# Side-chain substitutions in a minibinder against a haloacid dehalogenase

The target is a haloacid dehalogenase from Thermoprotei, or possibly one domain of it.

Target sequence: MSKELTILEKLELLIPGFKGYKQRELIREDDALVRRKVASILDDARLRVERLISSVKRRDITLALRLDDLRLELMKVAQMIRHATYGYAGLFDRVHIDEPELMRLLEMDYRLITQASAILEKVYEMNPTMEPQEFREKLEETFTLLNRLEDNIRLRERMFKTEEVSEGWKSYQ

Starting minibinder sequence: MTPEERQYMRDVDRLLAASAEEVIRAAESGRGAREALRQLGRNLVRAIRFLREDPALEPEAVRRLERRLVEHYRRLARAV

Structure prediction before any mutation:
Amino acid sequence: MSKELTILEKLELLIPGFKGYKQRELIREDDALVRRKVASILDDARLRVERLISSVKRRDITLALRLDDLRLELMKVAQMIRHATYGYAGLFDRVHIDEPELMRLLEMDYRLITQASAILEKVYEMNPTMEPQEFREKLEETFTLLNRLEDNIRLRERMFKTEEVSEGWKSYQ
Amino acid sequence: MTPEERQYMRDVDRLLAASAEEVIRAAESGRGAREALRQLGRNLVRAIRFLREDPALEPEAVRRLERRLVEHYRRLARAV
């Protein structure tokens, strides 16, 4: 028996109301909760970045411009996760998924939340009194973390695309 | 000029030098000098907004800094 929290237990603790895609069923409510949680963390990071800009623009306008680039990128990625969906989004509240696919989804959802949290943590490590070179290094590290999160958001969206043949779309040869 | 304006002038001059280097490098390599100039224009608009938002700068100091940014853009645009 495992002596650690399962991935499902971790997600249930991190996301109030998460039902865990019970019994191999994809539930739109759970998907929306995950996406909302990730977006909320990125919005918190954006708000902190906005405060940093206000603090540094008087002393280092170039650094403030780069922070504004990060603010815009955080907004973009938050919008991406808000719009990421499963391929069955239009017809059913639930979709069956086999157990290996369910485990991959749970692992991806946990990764997205922990990546967003790492971004927020990195943003809070920056402060207005920090040595400028150290500040810039942490800022660029944050961009790297955000690019990785963006890649995984795109991968998540693709994990459940509907196969063309399953919809009666395909003509027989 | 005030210590605040003097600090802004130094920071603006650093920004302008870096942006000139980027535009020149792009022009010499044949790799999108016009796009580099457009990016500079977007950055200068944001920089001007930051200057206008700072209550520590007198309106005339803001106008001097803005003029410097716009004149720099115009010089690079003519060179491209």

All structures and outcomes here are computational predictions, untested by experiment.

## 1. A56E

The binder loop substitution A56E is predicted to be neutral, so the starting design remains the running best. A56 only grazes target R58, whereas glutamate forms a salt bridge with it. The added ion pair brings no evident gain, perhaps because water competes for both charges.

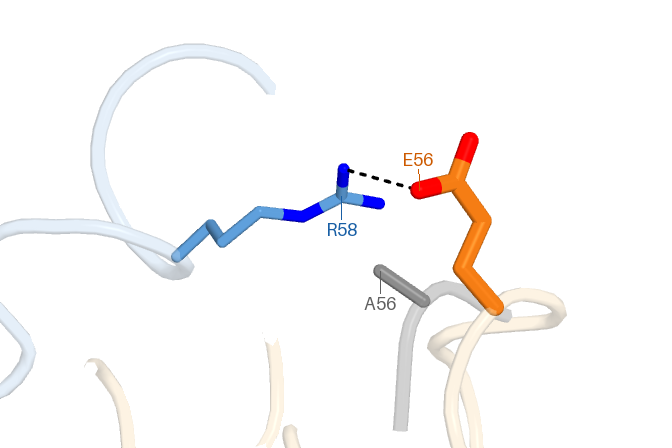
A56E beside target R58, with the old side chain in gray, the new one in orange and the target in blue. Dashes in these pictures mark polar contacts in a single prediction; the description keeps to bonds found in a majority of the models.

## 2. D11Q and R46L

Combining D11Q in helix 1 with R46L in helix 2 gives a variant that underperforms the running best in silico. Binder D11 rests against target D60, despite their like charges, and hydrogen-bonds to the backbone of I61. Binder R46 lies on target L65 and forms salt bridges with D68 and D69. The variant cannot be placed reliably on the target. Leucine cannot make those bridges, but either substitution could be responsible.

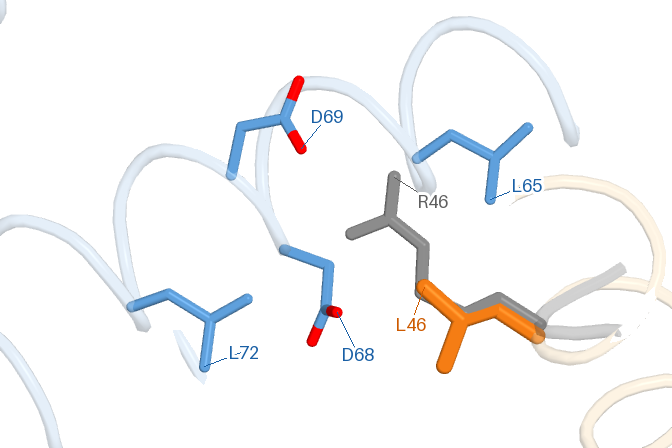
R46L laid onto the earlier design's pose, near target L65, D68, D69 and L72.

## 3. D11R and L15V

With D11R and L15V, both in helix 1, the binder is predicted to bind more weakly than the running best. No dependable binding geometry emerges. Arginine might seem a natural partner for target D60, but it could forfeit the aspartate's hydrogen bond to the target backbone. Valine shortens a side chain that reaches target L65. Their effects cannot be separated here.

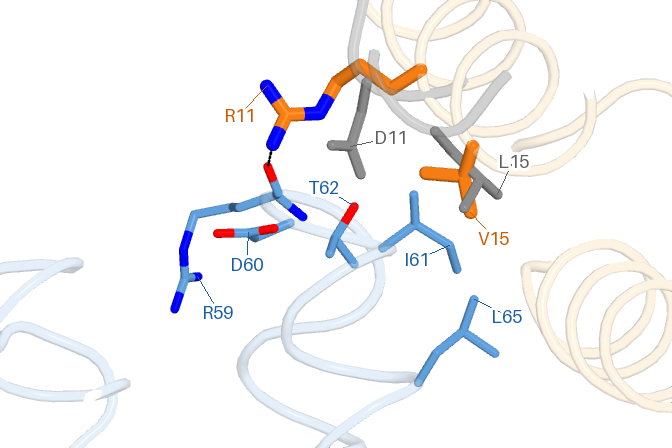
D11R and L15V with target R59, D60, I61, T62 and L65.

## 4. F50H

In helix 2, F50H is predicted to be deleterious, and the starting design stays. Binder F50 sits among target I53, K57, A64 and L65, a largely nonpolar patch if the lysine's carbon chain is included. The histidine variant has no well-defined placement, which suggests that a smaller, more polar ring suits this patch poorly.

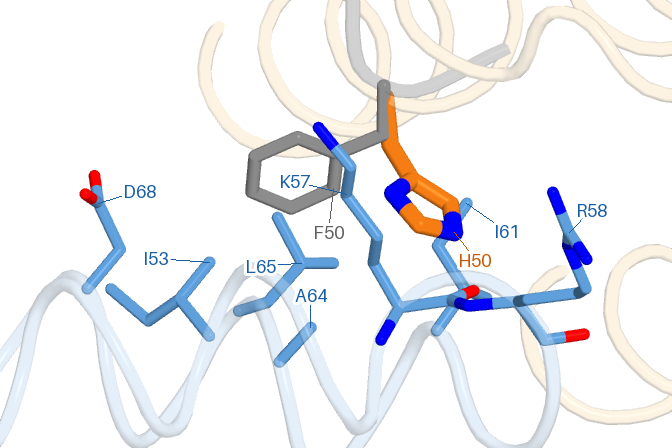
F50H superposed on the earlier design's pose, among target residues including I53, K57, A64 and L65.

## 5. L15A

The helix 1 variant L15A outperforms the starting design in silico by a wide margin and becomes the running best. Leucine presses against target L65, while alanine only skims I61, T62 and L65. Elsewhere, binder V12 now meets target I61, binder Q39 hydrogen-bonds to target D69, and binder R46 settles against that same aspartate. Binder D11 loses its packing with target I61. Removing bulk plausibly lets both helices seat more comfortably.

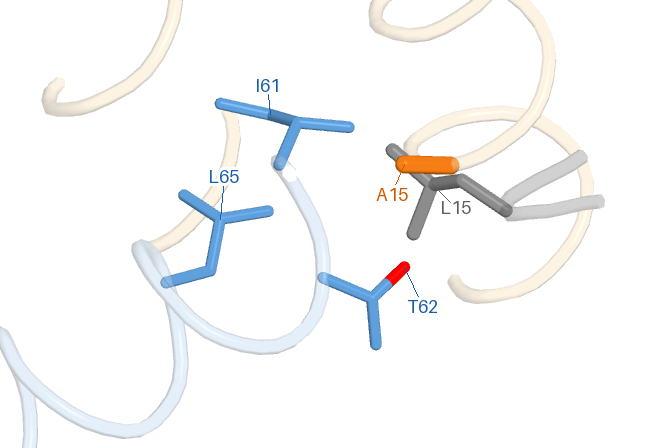
L15A facing target I61, T62 and L65.

## 6. R46H and D54E

Adding R46H in helix 2 and D54E in the loop yields a binder predicted to bind more tightly, and both are carried forward. Histidine trades the salt bridges to target D68 and D69 for hydrogen bonds, stays against L65 and also reaches L72. The longer acid at binder position 54 bridges target K57 as well as R58. Binder R42 gains a salt bridge with target D69, and binder F50 gains contact with target D68. Either substitution, or both, may supply the benefit.

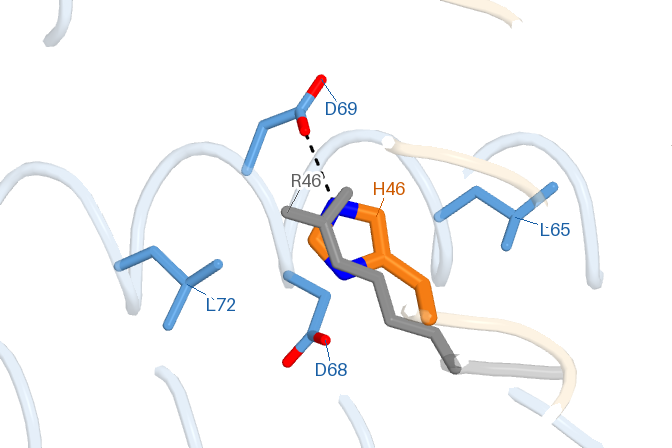
R46H with target L65, D68, D69 and L72.

## 7. E5D and H46A

Together, E5D in helix 1 and H46A in helix 2 are predicted to be beneficial, making this variant the running best. Binder D5 forms a salt bridge with target R58, which E5 only brushes. A46 gives up histidine's hydrogen bonds and retains packing only with target D68. Binder Y8 gains contact with target K57, while binder F50 loses target D68. Polar contacts from position 46 thus appear dispensable in this setting, though neither substitution can be credited alone.

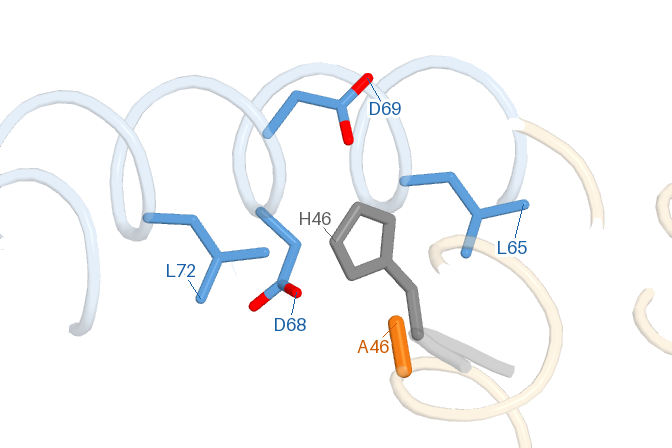
H46A opposite target L65, D68, D69 and L72.

## 8. D11W

Placing tryptophan in helix 1 through D11W is predicted to be strongly deleterious. In the running best, D11 makes only glancing contact with target R58 and I61. Tryptophan lies against both, but binder Y8 loses its contact with target K57. The large ring may disturb the seating of helix 1, so more local contact need not mean a better interface.

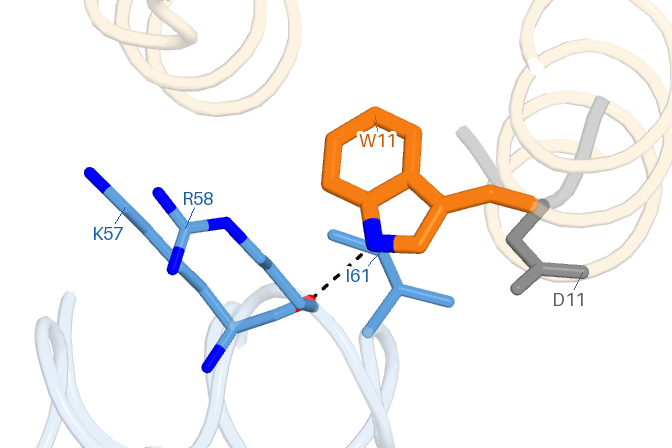
D11W near target K57, R58 and I61.

## 9. A15L and N43Y

The variant carrying A15L in helix 1 and N43Y in helix 2 greatly underperforms the running best in silico. Binder A15 and N43 fit against target I61 and L65, respectively, and enlarging both leaves no trustworthy arrangement of the complex. Crowding would agree with the earlier L15A result, although tyrosine's share is unknown.

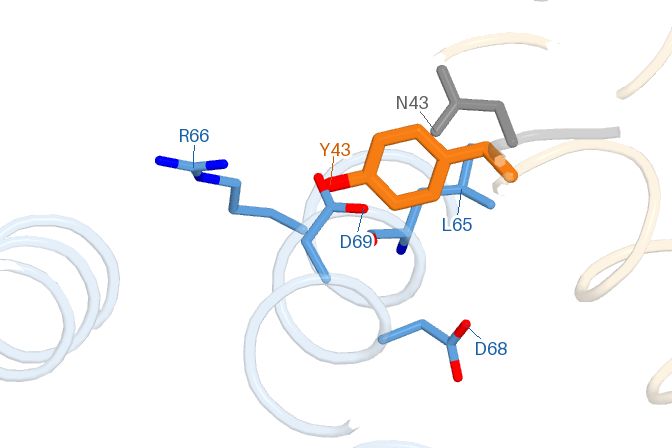
N43Y laid onto the earlier design's pose, beside target L65, R66, D68 and D69.

## 10. I48M

I48M, in helix 2, leaves predicted binding about the same and is not retained. Neither isoleucine nor methionine makes a persistent contact with the target, which probably explains the tolerance.

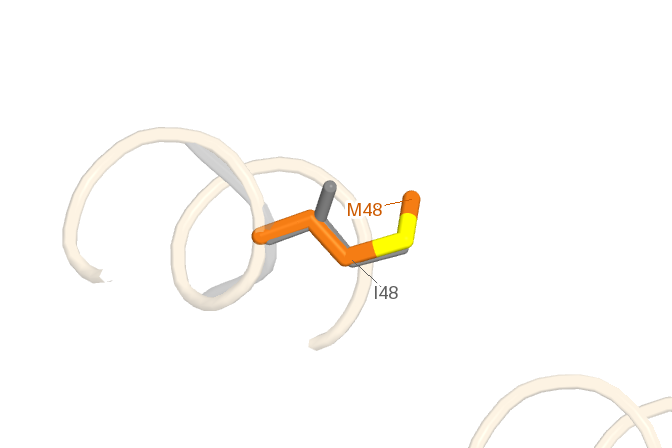
I48M, with no target residue close enough to be drawn.

## 11. R42E

After the charge reversal R42E in helix 2, the binder is predicted to bind far more weakly than the running best. The salt bridge to target D69 disappears, glutamate finds no lasting partner, and the binder shifts on the target. Lost attraction, possibly compounded by repulsion from the target's acidic D68 and D69, is a likely cause.

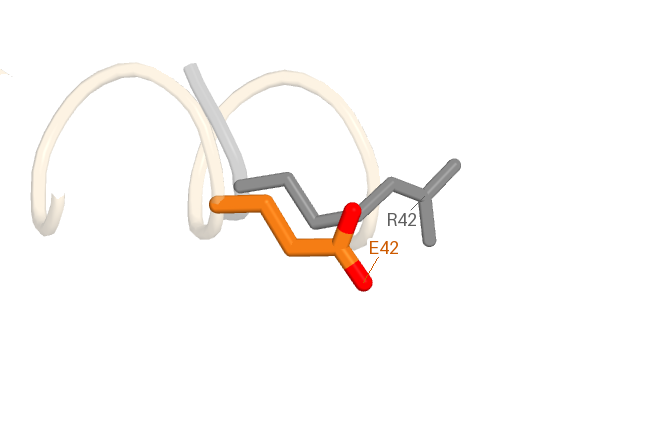
R42E with the old binder laid onto the new pose and no target residue near enough to be drawn.

## 12. E4A and E54Q

Pairing E4A in helix 1 with E54Q in the loop is predicted to be highly deleterious. Binder E4 scarcely reaches target R58, whereas binder E54 bridges both K57 and R58 of the target. The variant's position on the target is uncertain. Glutamine preserves length but removes charge, making E54Q the more obvious suspect, though E4A may contribute.

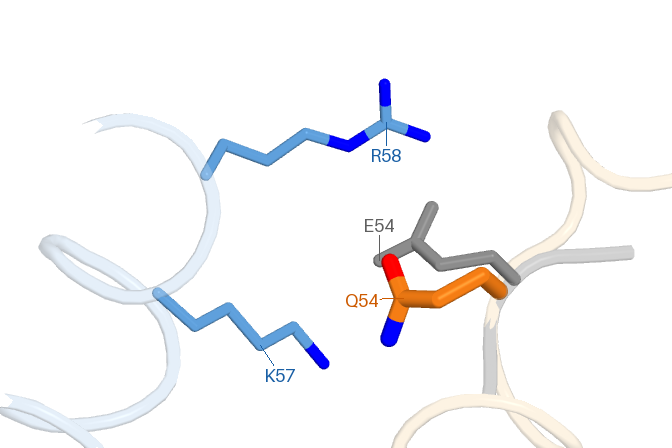
E54Q superposed on the earlier design's pose, with target K57 and R58.

## 13. Y8Q and N43I

With Y8Q in helix 1 and N43I in helix 2, predicted binding is much weaker than for the running best. Binder Y8 lies along target K57 and R58, and binder N43 meets target L65; the variant adopts no convincing pose. Glutamine lacks an aromatic face for those long side chains, and branched isoleucine may fit poorly despite its nonpolar neighbour. Neither explanation is tested alone.

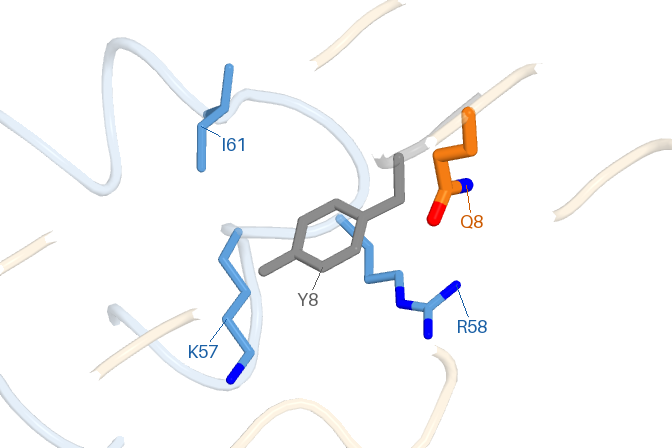
Y8Q laid onto the earlier design's pose, near target K57, R58 and I61.

## 14. A15V and E54D

A15V in helix 1 and E54D in the loop are jointly predicted to be neutral, and neither is kept. Valine maintains alanine's contact with target I61, while aspartate keeps the bridge to target R58 but loses K57. Binder Y8 exchanges target K57 for I61, and binder F50 loses its contact with target I61. Both substitutions seem tolerable, although opposing effects could cancel.

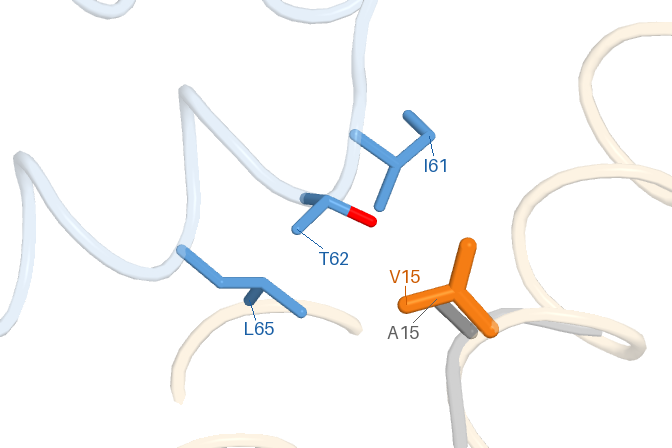
A15V beside target I61, T62 and L65.

## 15. E4D and F50N

The combination of E4D in helix 1 and F50N in helix 2 underperforms the running best severely in silico. Binder E4 has only marginal contact with target R58, but binder F50 spans target I53, K57, I61, A64 and L65. No reliable complex is obtained for the variant. Loss of the nonpolar ring is the likelier cause, consistent with F50H.

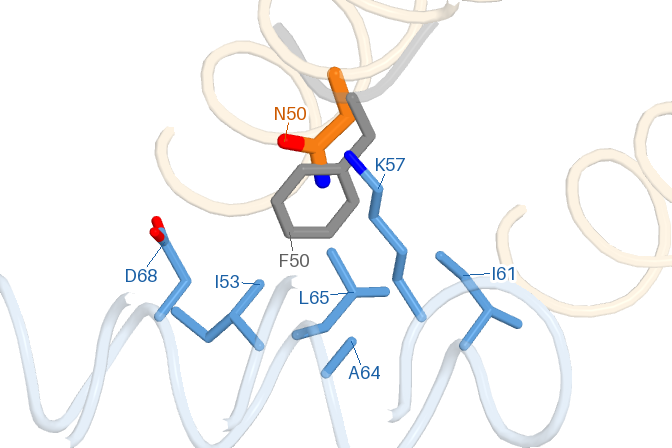
F50N superposed on the earlier design's pose, among target I53, K57, I61, A64, L65 and D68.

## What the target favors

The best design overall is variant 7, which carries E5D, L15A, R46A and D54E relative to the start. It far outperforms the starting design in silico, and its interface is predicted with confidence.

Final sequence: MTPEDRQYMRDVDRALAASAEEVIRAAESGRGAREALRQLGRNLVAAIRFLREEPALEPEAVRRLERRLVEHYRRLARAV

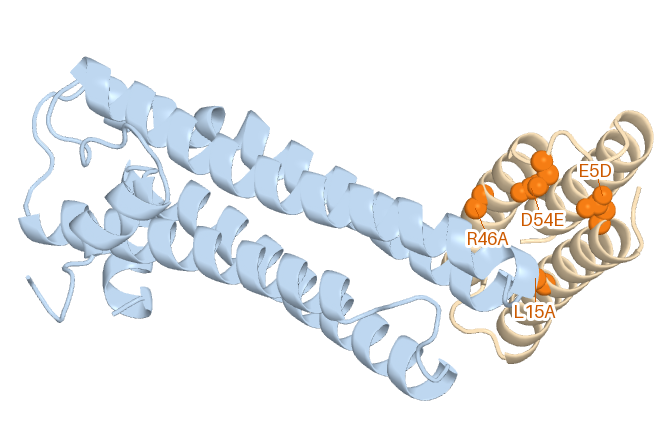
The final complex, with the target pale blue, the binder pale orange and side chains that differ from the start as orange spheres.

The predictions favor a nonpolar centre flanked by complementary charges on this helical site. At the centre, binder position 50 suits a hydrophobic ring, covering target I53, I61, A64 and L65. Binder V12 and a small residue at position 15 meet target I61. Alanine has the clearest support at 15, with valine tolerated alongside E54D. Binder N43 lies against target L65, and alanine suffices at binder position 46.

Toward target K57 and R58, the favored binder presents the acids D5, E53 and E54 and the aromatic Y8. Toward target D68 and D69, it presents R49, R42 and the hydrogen-bonding Q39. Of these, only R42 is tested by a single substitution; the other roles are inferred from paired substitutions or modelled contacts.

The predictions disfavor tryptophan at binder position 11, leucine at 15, an acid at 42 and polar replacements at 50. Paired substitutions also advise caution about removing the ring at 8, adding bulk at 43 or neutralizing the charge at 54.